Mutational analysis of an antibody Fv designed against SinR

The target is the HTH-type transcriptional regulator SinR from Bacteroidota, with the sequence: MLNFAFMDIKIKFGQKVKELRLEKGLSQEAFAHLAELDRTYISSIEKGDRNVSITVIEKIATALDIEITKLFEWKKE

The starting antibody Fv, numbered sequentially along each chain, is: VH: QVQLVQSGAEVKKPGASVKVSCKASGYTFTDYGINWVRQAPRQGLEWMGMIGYDRGIPRYAQKFKDRVTMTRDTSTSTVYMELSSLRSEDTAVYYCAREDQDGQYGGIFDYWGQGTLVTVSS VL: DIVMTQTPLSLSVTPGQPASISCRSSESLLDEDGRLNLYWYLHKPGQPPQLLIYLGSNRFSGVPDRFSGSGSGTDFTLKISRVEAEDVGVYYCMQSYDIPFTFGGGTKVEIK

Folding the sequences together gives this model.
């Protein structure tokens, strides 16, 4: 069952991850490899299907070579 | 214009280390990552790893992970690649190459340095 | 690692004639965003490698229109419609679909 309280945040986060990944020119496969995560997990994150841990957030930021705070600089849709 | 100027050729003995520099000019150094690629005699090009532009986090190809260190000095706009425990098969020309900004060209290497020949001989 | 196989190993071409270079990858380079993660480089004697074609078929800035890239999934071709003396060098394909990024073995193009 989806947790309605987090659906908008997870979608915003996933969209930001995808935006930054594409800005770095990375395929999901290369990005997952850099983050030491499964490609299918990355795909789920980008779609907004995952409530990620702070440890996963750190792996994502490291793989993108960014400060963690940039993952939360969201624009109005 | 964009220019990557590498340090000069080096001759090393097996077991030594080499540190190659790559000085960037003509662009904002902290906006572009740097990749390292080498070419051994009569062989193709081989990617060694990359160092990012924002935090400067290095990432290494698994083959080199235990022997390579990539660093940068933003005050001199210079990237360094150090390869340790050299062997004869490490004889190659080593190139630095600039990563595309904003993924416009898919994160590829748009400008390359002139190359640095490292010769490892006993 | 993704293996990139280039053919032929060398070409000797009469000036003004076409040339065609093939590159095959061991895995599909078409990603989830619809990009073909395949690039062509030219390494001229005495110069650093230079980018010719990005993302399968797009010419890099300043590259003459006699160069064209095509392909899908695992099979890619670089064509030079009319080879000129300045086109001499070794041509490489490269994939960026997964790390390590890997290159084809190269195709040496010479003028007869």
């Amino acid at each position: 069952m989806l947790n309605f309280a987090f659906m908008d945040i997870k979608i915003k986060f996933g969209q930001k991850v995808k935006e930054l990944r594409l800005e770095k020119g990375l395929s999901q496969e290369a990005f997952a490899h850099l983050a030491e995560l499964d490609r299918t997990y990355i795909s789920s994150i980008e779609k907004g299907d995952r409530n990620v841990s702070i440890t996963v957030i750190e792996k994502i930021a490291t793989a993108l070579d960014i400060e963690i705070t940039k993952l939360f600089e969201w624009k109005k849709e | 214009q964009v220019q990557l100027v590498q340090s000069g050729a080096e001759v090393k003995k097996p077991g030594a280390s080499v540190k190659v520099s790559c000085k960037a000019s003509g662009y904002t150094f902290t906006d572009y990552g740097i990749n390292w690629v080498r070419q051994a005699p009569r062989q193709g090009l081989e990617w060694m790893g990359m160092i990012g532009y924002d935090r400067g986090i290095p990432r290494y190809a698994q083959k080199f992970k235990d022997r390579v260190t990539m660093t940068r000095d933003t005050s001199t706009s210079t990237v360094y690649m150090e390869l340790s425990s050299l062997r004869s098969e490490d004889t190659a020309v080593y190139y630095c190459a600039r990563e595309d900004q904003d993924g416009q060209y898919g994160g590829i290497f748009d400008y390359w340095g002139q190359g640095t020949l490292v010769t490892v001989s006993s | 690692d993704i293996v990139m196989t280039q053919t032929p190993l060398s070409l000797s071409v009469t000036p003004g004639q076409p040339a065609s270079i093939s590159c095959r990858s061991s895995e599909s380079l078409l990603d989830e965003d619809g990009r073909l993660n395949l690039y062509w480089y030219l390494h001229k004697p005495g110069q650093p490698p230079q980018l010719l074609i990005y993302l399968g078929s797009n010419r890099f800035s300043g590259v003459p229109d006699r160069f064209s890239g095509s392909g899908s999934g695992t099979d890619f071709t670089l064509k030079i419609s009319r080879v000129e003396a300045e086109d001499v060098g070794v041509y490489y394909c490269m994939q960026s679909y997964d790390i390590p990024f890997t290159f084809g073995g190269g195709t040496k193009v010479e003028i007869k």

All structures and outcomes described here are model-based predictions, and none has been tested experimentally.

According to the structural model, heavy-chain D54L decreases binding relative to the starting design. In CDR-H2, the aspartate lies against target D65 and I66 and forms a salt bridge with target K70. Leucine preserves the packing and a backbone hydrogen bond to target D65, but cannot pair with the lysine. Heavy-chain R55 also loses a backbone-to-backbone bond with target D65, while gaining a salt bridge with target E58. The losses appear to outweigh that gain.

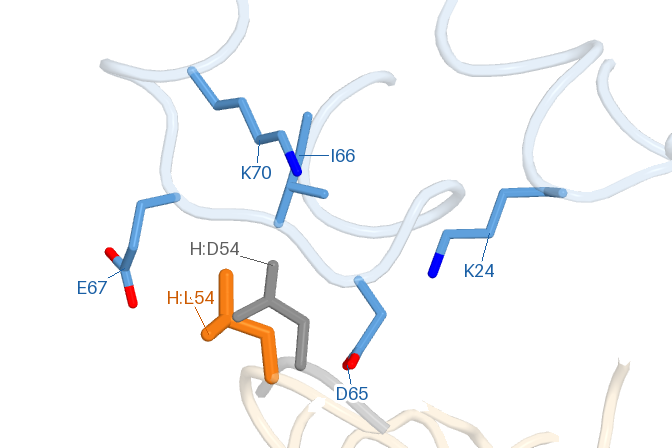
Heavy-chain D54L beside target D65, I66 and K70, with the old side chain in gray, the new one in orange and target residues in blue. These views use one predicted model apiece and draw its polar contacts as dashes; the discussion ignores those that don't recur across predictions.

Computationally, the mutant carrying heavy-chain R55N+I57T+D102N binds far less favorably than the starting design. Originally, heavy-chain R55 and I57 cover target T62 and the D65 to E67 loop, while D102 in CDR-H3 sits near the like-charged target E23. The mutant cannot be placed reliably on the target. Shrinking the CDR-H2 side chains may cost more than any relief of repulsion returns, but the effects cannot be separated.

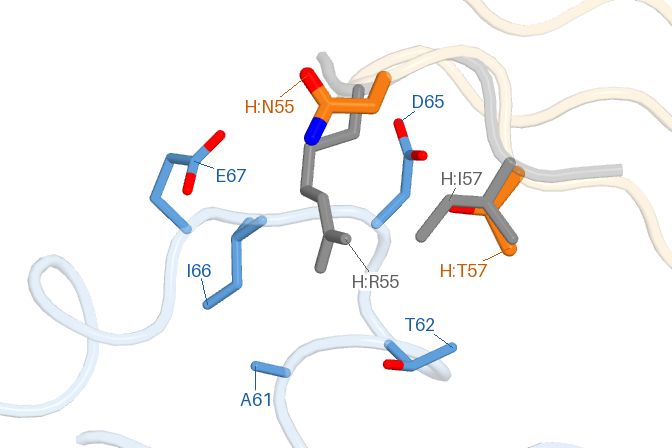
Heavy-chain R55N+I57T, superimposed on the earlier pose, near target T62, D65, I66 and E67.

Consider heavy-chain R55Y+E99D+G107S, which is predicted to weaken binding greatly. Tyrosine replaces the flexible, positive arginine beside an acidic target loop. The CDR-H3 residues E99 and G107 originally only graze target K24, with the glycine also near target G25. Again no dependable binding mode emerges, and no single mutation can be blamed.

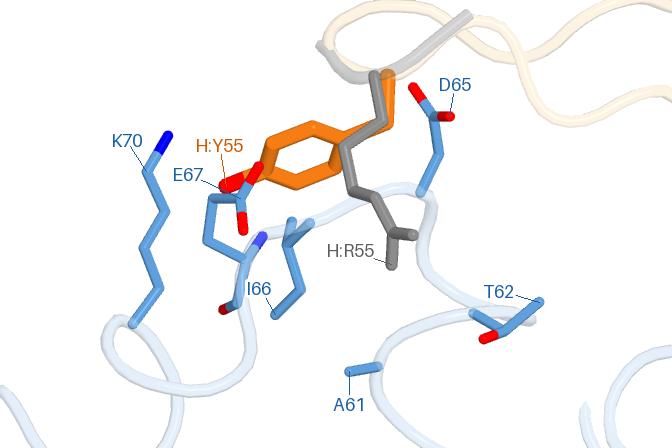
Heavy-chain R55Y, superimposed on the earlier pose, near target D65, I66, E67 and K70.

In the structural model, heavy-chain D54L+I57A+G107P leaves binding about unchanged. Leucine gives up the salt bridge with target K70 but reaches target E67, and alanine loses most of the isoleucine's contact with target T62 and D65. Heavy-chain R55 and G56 each lose a backbone bond to target D65. In return, the proline rests on target G25 and heavy-chain R59 bonds to the backbone of target L34. These changes seem to cancel, and the starting design is retained.

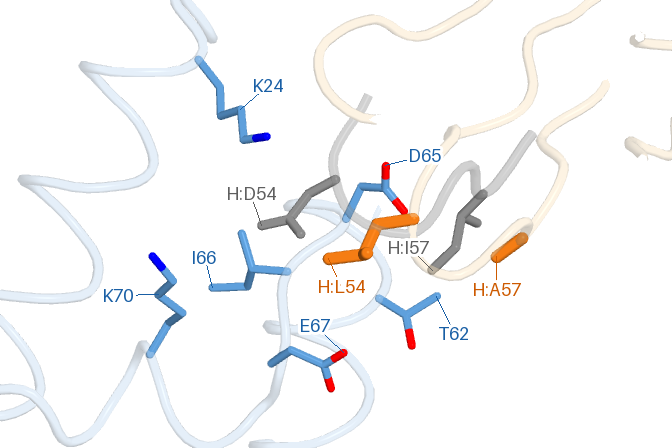
Heavy-chain D54L+I57A near target T62, D65, E67 and K70.

Computationally, the mutant carrying heavy-chain R55S binds far less favorably than the starting design. The arginine extends along target D65, I66 and E67 and hydrogen-bonds to the backbone of target I66, whereas the serine mutant has no reliable placement. Serine probably lacks both the reach to cover this loop and the charge to complement it.

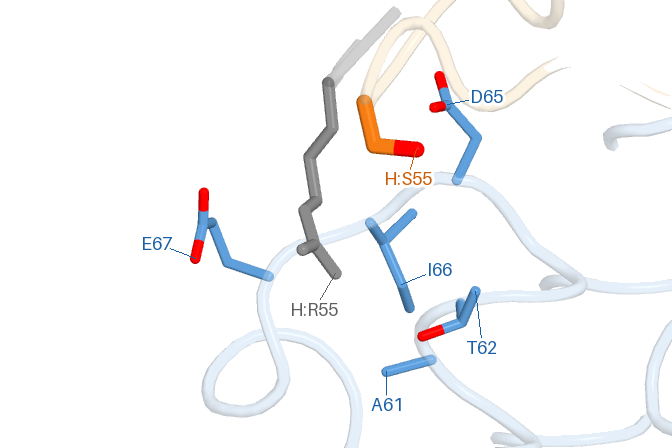
Heavy-chain R55S, superimposed on the earlier pose, near target D65, I66 and E67.

Consider light-chain Y97F, which is expected to leave binding much as it is. This CDR-L3 residue bonds through its backbone to target S27 and A30. Phenylalanine keeps those bonds and the packing against target E29, losing only the packing against target S27. The hydroxyl therefore looks dispensable, though the mutation is not adopted here.

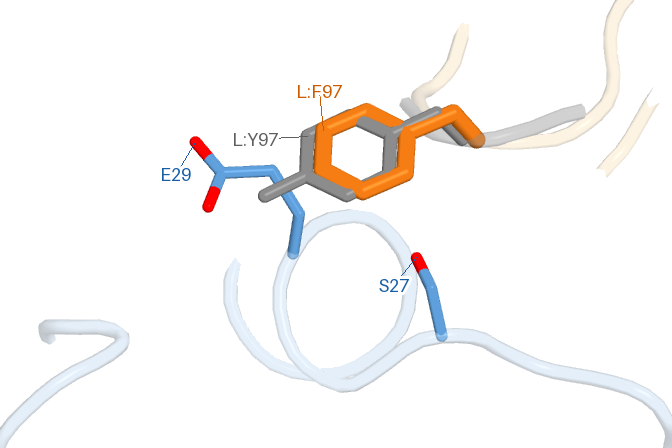
Light-chain Y97F beside target S27 and E29.

According to the model, light-chain Y97L leaves binding essentially unaffected. Leucine makes the same contacts as phenylalanine, suggesting that the backbone bonds matter more than an aromatic ring. The starting design remains the best design so far.

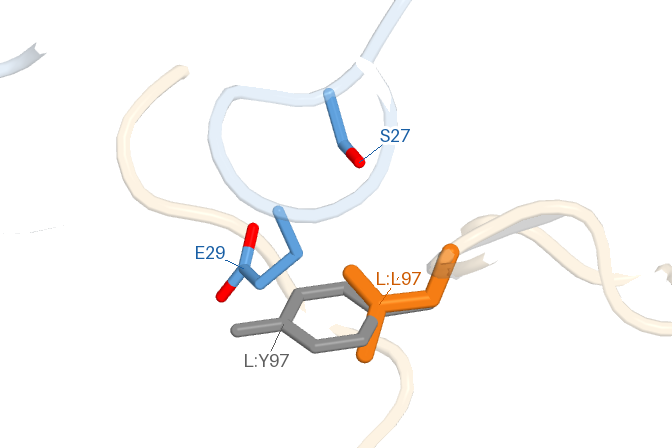
Light-chain Y97L beside target S27 and E29.

The mutant carrying heavy-chain R59L is computed to bind far less favorably than the starting design. This CDR-H2 arginine leans on target L34, and although leucine might seem a natural partner there, the mutant has no trustworthy pose. Arginine's length or polarity may matter, but its original contact does not explain so large a loss.

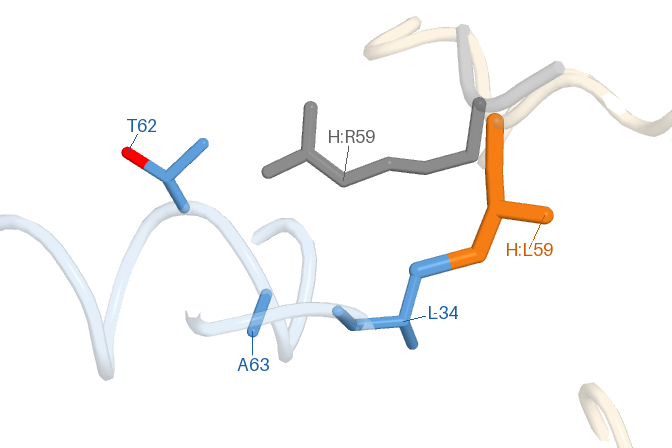
Heavy-chain R59L near target L34, T62 and A63.

Consider light-chain I99T, which is predicted to worsen binding. In CDR-L3, isoleucine nestles against target H33 and L34. Threonine exchanges that packing for an added hydrogen bond to target H33, and heavy-chain R55 loses a backbone bond to target D65. This patch of target helix appears to prefer nonpolar coverage.

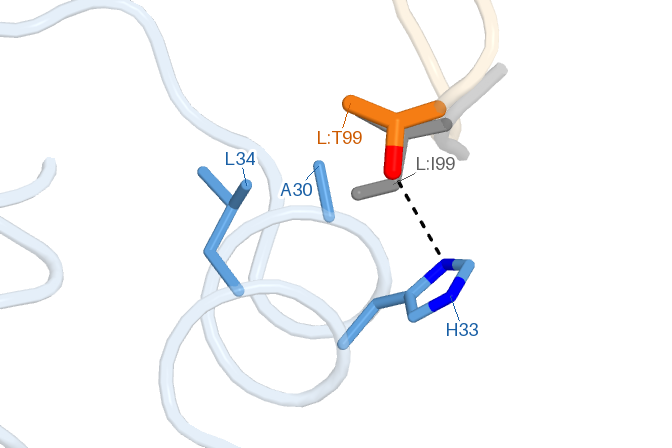
Light-chain I99T beside target A30, H33 and L34.

According to the structural model, heavy-chain G103R increases binding. The CDR-H3 glycine's backbone bond with target E23 disappears, and the arginine makes no persistent contact. Elsewhere, heavy-chain G106 gains a backbone-to-backbone bond with target G25, and heavy-chain D54 a salt bridge with target K24. The benefit is probably indirect, perhaps because replacing glycine reshapes the loop. This mutant becomes the best design so far.

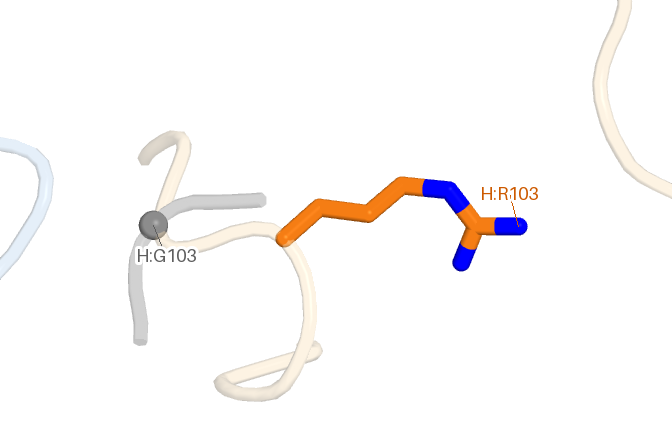
Heavy-chain G103R, with the old binder superimposed on the new pose and no target residue close enough to draw.

Computationally, adding heavy-chain I57A+G107P and light-chain S96T makes binding far less favorable than in the best design so far. Of the original residues, only heavy-chain I57 has substantial contacts, with target T62 and D65; light-chain S96 merely brushes target S27. The mutant cannot be positioned with confidence, so the cause is unresolved.

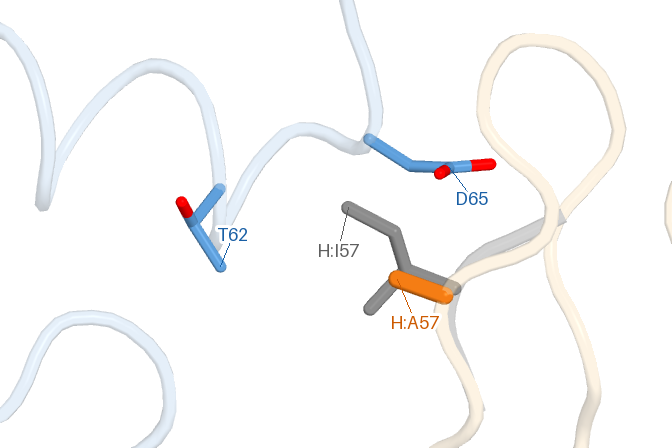
Heavy-chain I57A beside target T62 and D65.

Consider heavy-chain G33W with light-chain N37Y+Y97F, a combination predicted to improve binding. Neither the CDR-H1 glycine nor the CDR-L1 asparagine has a stable target contact beforehand. The tryptophan now spans target K24, L26, L64 and D65, while the new tyrosine lies against target L26 and S27 and bonds to the backbone of the former. Phenylalanine preserves the existing CDR-L3 contacts. Heavy-chain Y53 and D54 release target K24, but heavy-chain M50, Q101 and R103 gain packing against target L34, K24 and L22, respectively. Filling unused space with aromatic side chains is the likely explanation, although neither addition is tested alone. All three mutations are carried forward.

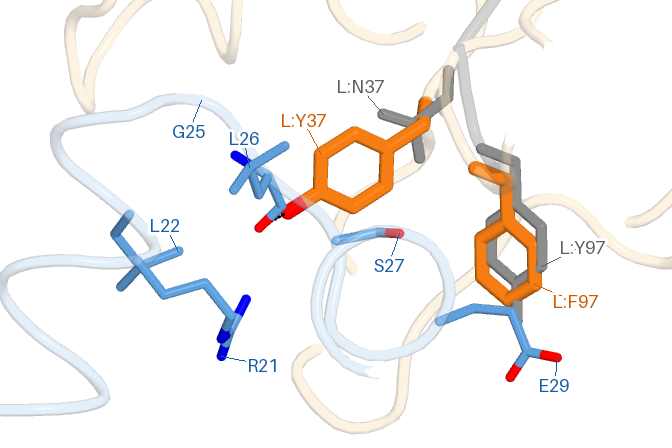
Light-chain N37Y+Y97F near target L22, L26, S27 and E29.

In the model, heavy-chain D54L+I57A+G107P decreases binding relative to this new best design. Leucine gains packing along target D65 to E67 and proline meets target G25, but alanine scarcely reaches target T62. Heavy-chain W33 leaves target K24 and L64, contacting target L34 and bonding to target D65 instead, while heavy-chain M50 loses target L34. Disturbing the tryptophan may explain why a previously neutral combination now carries a cost.

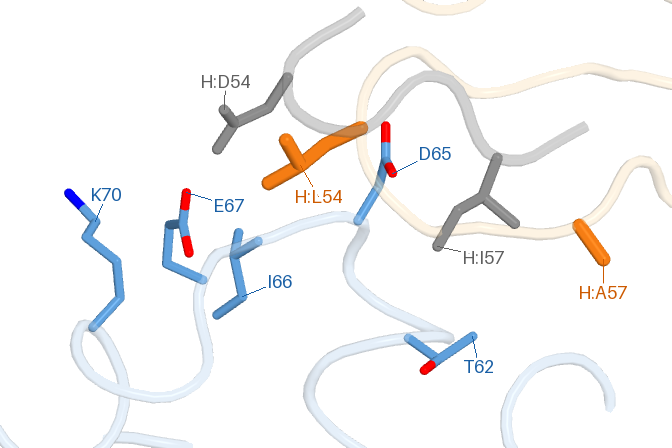
Heavy-chain D54L+I57A near target T62, D65, I66 and E67.

The mutant carrying heavy-chain G107P alone is computed to bind far less favorably than the best design so far. Proline makes closer contact with target G25, but light-chain Y37 loses its bond to the backbone of target L26. That loss or a stiffer CDR-H3 may contribute, although the milder results alongside heavy-chain D54L+I57A indicate that the effect depends on context.

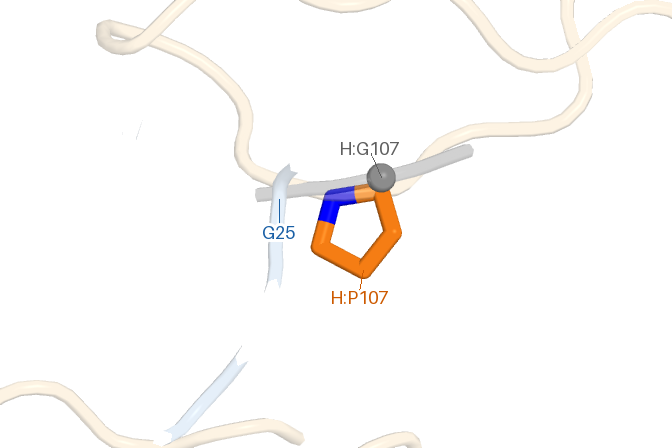
Heavy-chain G107P beside target G25.

Consider heavy-chain R55Y on its own, which is expected to weaken binding severely. In the best design so far, the arginine both covers target D65 to E67 and forms a salt bridge with target E58. The tyrosine mutant yields no credible pose. Together with the serine result, this suggests that neither bulk nor a hydroxyl can replace a long, positive side chain.

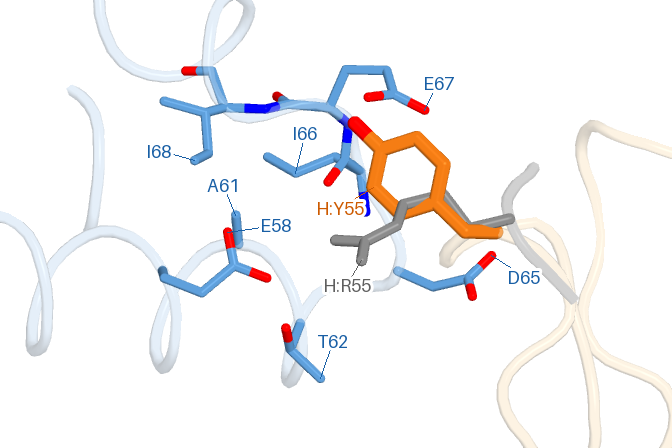
Heavy-chain R55Y, superimposed on the earlier pose, near target E58, D65, I66 and E67.

According to the structural model, heavy-chain G52R greatly decreases binding. Arginine presses against target D65, which the glycine hardly reaches. However, heavy-chain G56 loses its bond to that aspartate, and the like-charged heavy-chain D54 ends up near it. Heavy-chain W33 and R55 also lose target L64 and E67, respectively. The added bulk probably distorts CDR-H2 despite its complementary charge.

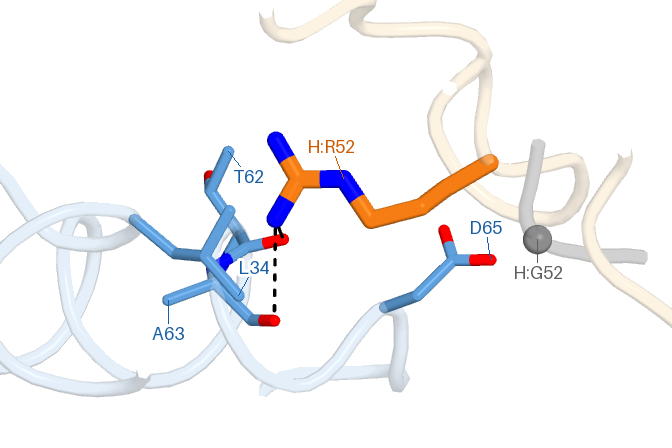
Heavy-chain G52R near target L34, T62, A63 and D65.

Computationally, the mutant carrying heavy-chain W33Y+D54L and light-chain Y37N binds far less favorably than the best design so far. Tyrosine retains target K24 and bonds to the backbone of target A63, but lacks the tryptophan's packing against target L26, L64 and D65. Asparagine likewise gives up target L26 and only skims target S27. Leucine's added packing along target D65 to E67 does not appear to compensate, which supports a joint role for the original aromatic pair.

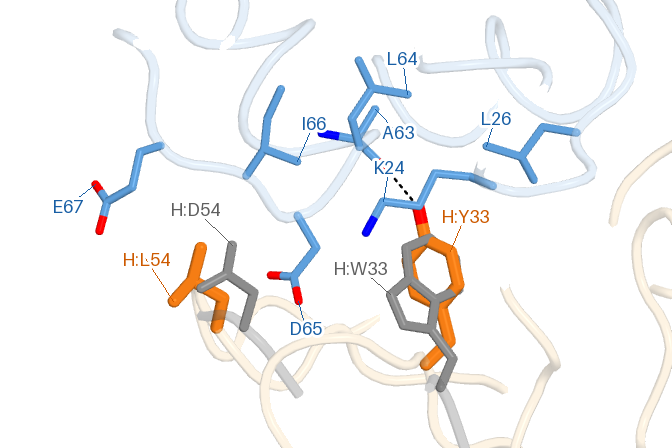
Heavy-chain W33Y+D54L near target K24, L26, A63, L64 and D65.

Consider heavy-chain I57N, which is predicted to worsen binding. Asparagine replaces the packing against target T62 and D65 with hydrogen bonds to the same residues, and light-chain E32 loses a salt bridge with target K47. As with light-chain I99T, new polar bonds seem a poor exchange for nonpolar contact.

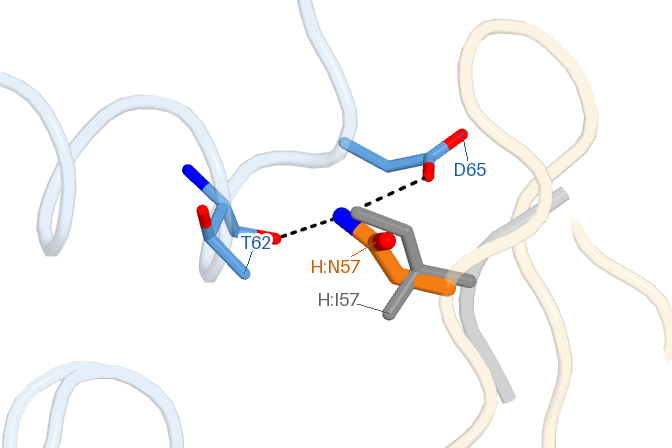
Heavy-chain I57N beside target T62 and D65.

The best design overall carries heavy-chain G33W+G103R and light-chain N37Y+Y97F. Its interface is modelled with confidence, and it is predicted to bind far better than the starting design. Its sequence is: VH: QVQLVQSGAEVKKPGASVKVSCKASGYTFTDYWINWVRQAPRQGLEWMGMIGYDRGIPRYAQKFKDRVTMTRDTSTSTVYMELSSLRSEDTAVYYCAREDQDRQYGGIFDYWGQGTLVTVSS VL: DIVMTQTPLSLSVTPGQPASISCRSSESLLDEDGRLYLYWYLHKPGQPPQLLIYLGSNRFSGVPDRFSGSGSGTDFTLKISRVEAEDVGVYYCMQSFDIPFTFGGGTKVEIK

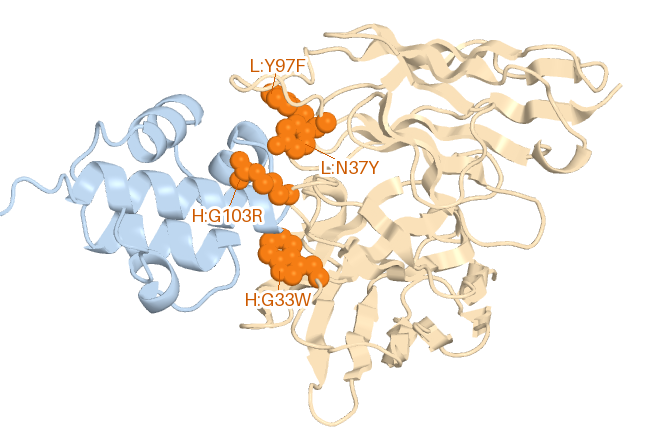
The final complex, with the target in pale blue, the binder in pale orange and side chains that differ from the start as orange spheres.

The predictions favor a binder whose CDR-H2 backbone holds target D65, with arginine at heavy-chain 55 to complement the acidic surroundings and arginine retained at heavy-chain 59. They favor nonpolar isoleucines at heavy-chain 57, against target T62, and at light-chain 99, against target H33 and L34. Around target L26 they prefer large aromatics, tryptophan at heavy-chain 33 together with tyrosine at light-chain 37. Arginine at heavy-chain 103 is predicted to help, probably indirectly, while light-chain 97 accepts tyrosine, phenylalanine or leucine. The predictions argue against replacing the CDR-H2 arginines, making the packing isoleucines polar, or crowding heavy-chain 52. They also disfavor leucine at heavy-chain 54 and proline at heavy-chain 107, since each is unfavorable alone and at best neutral in combination.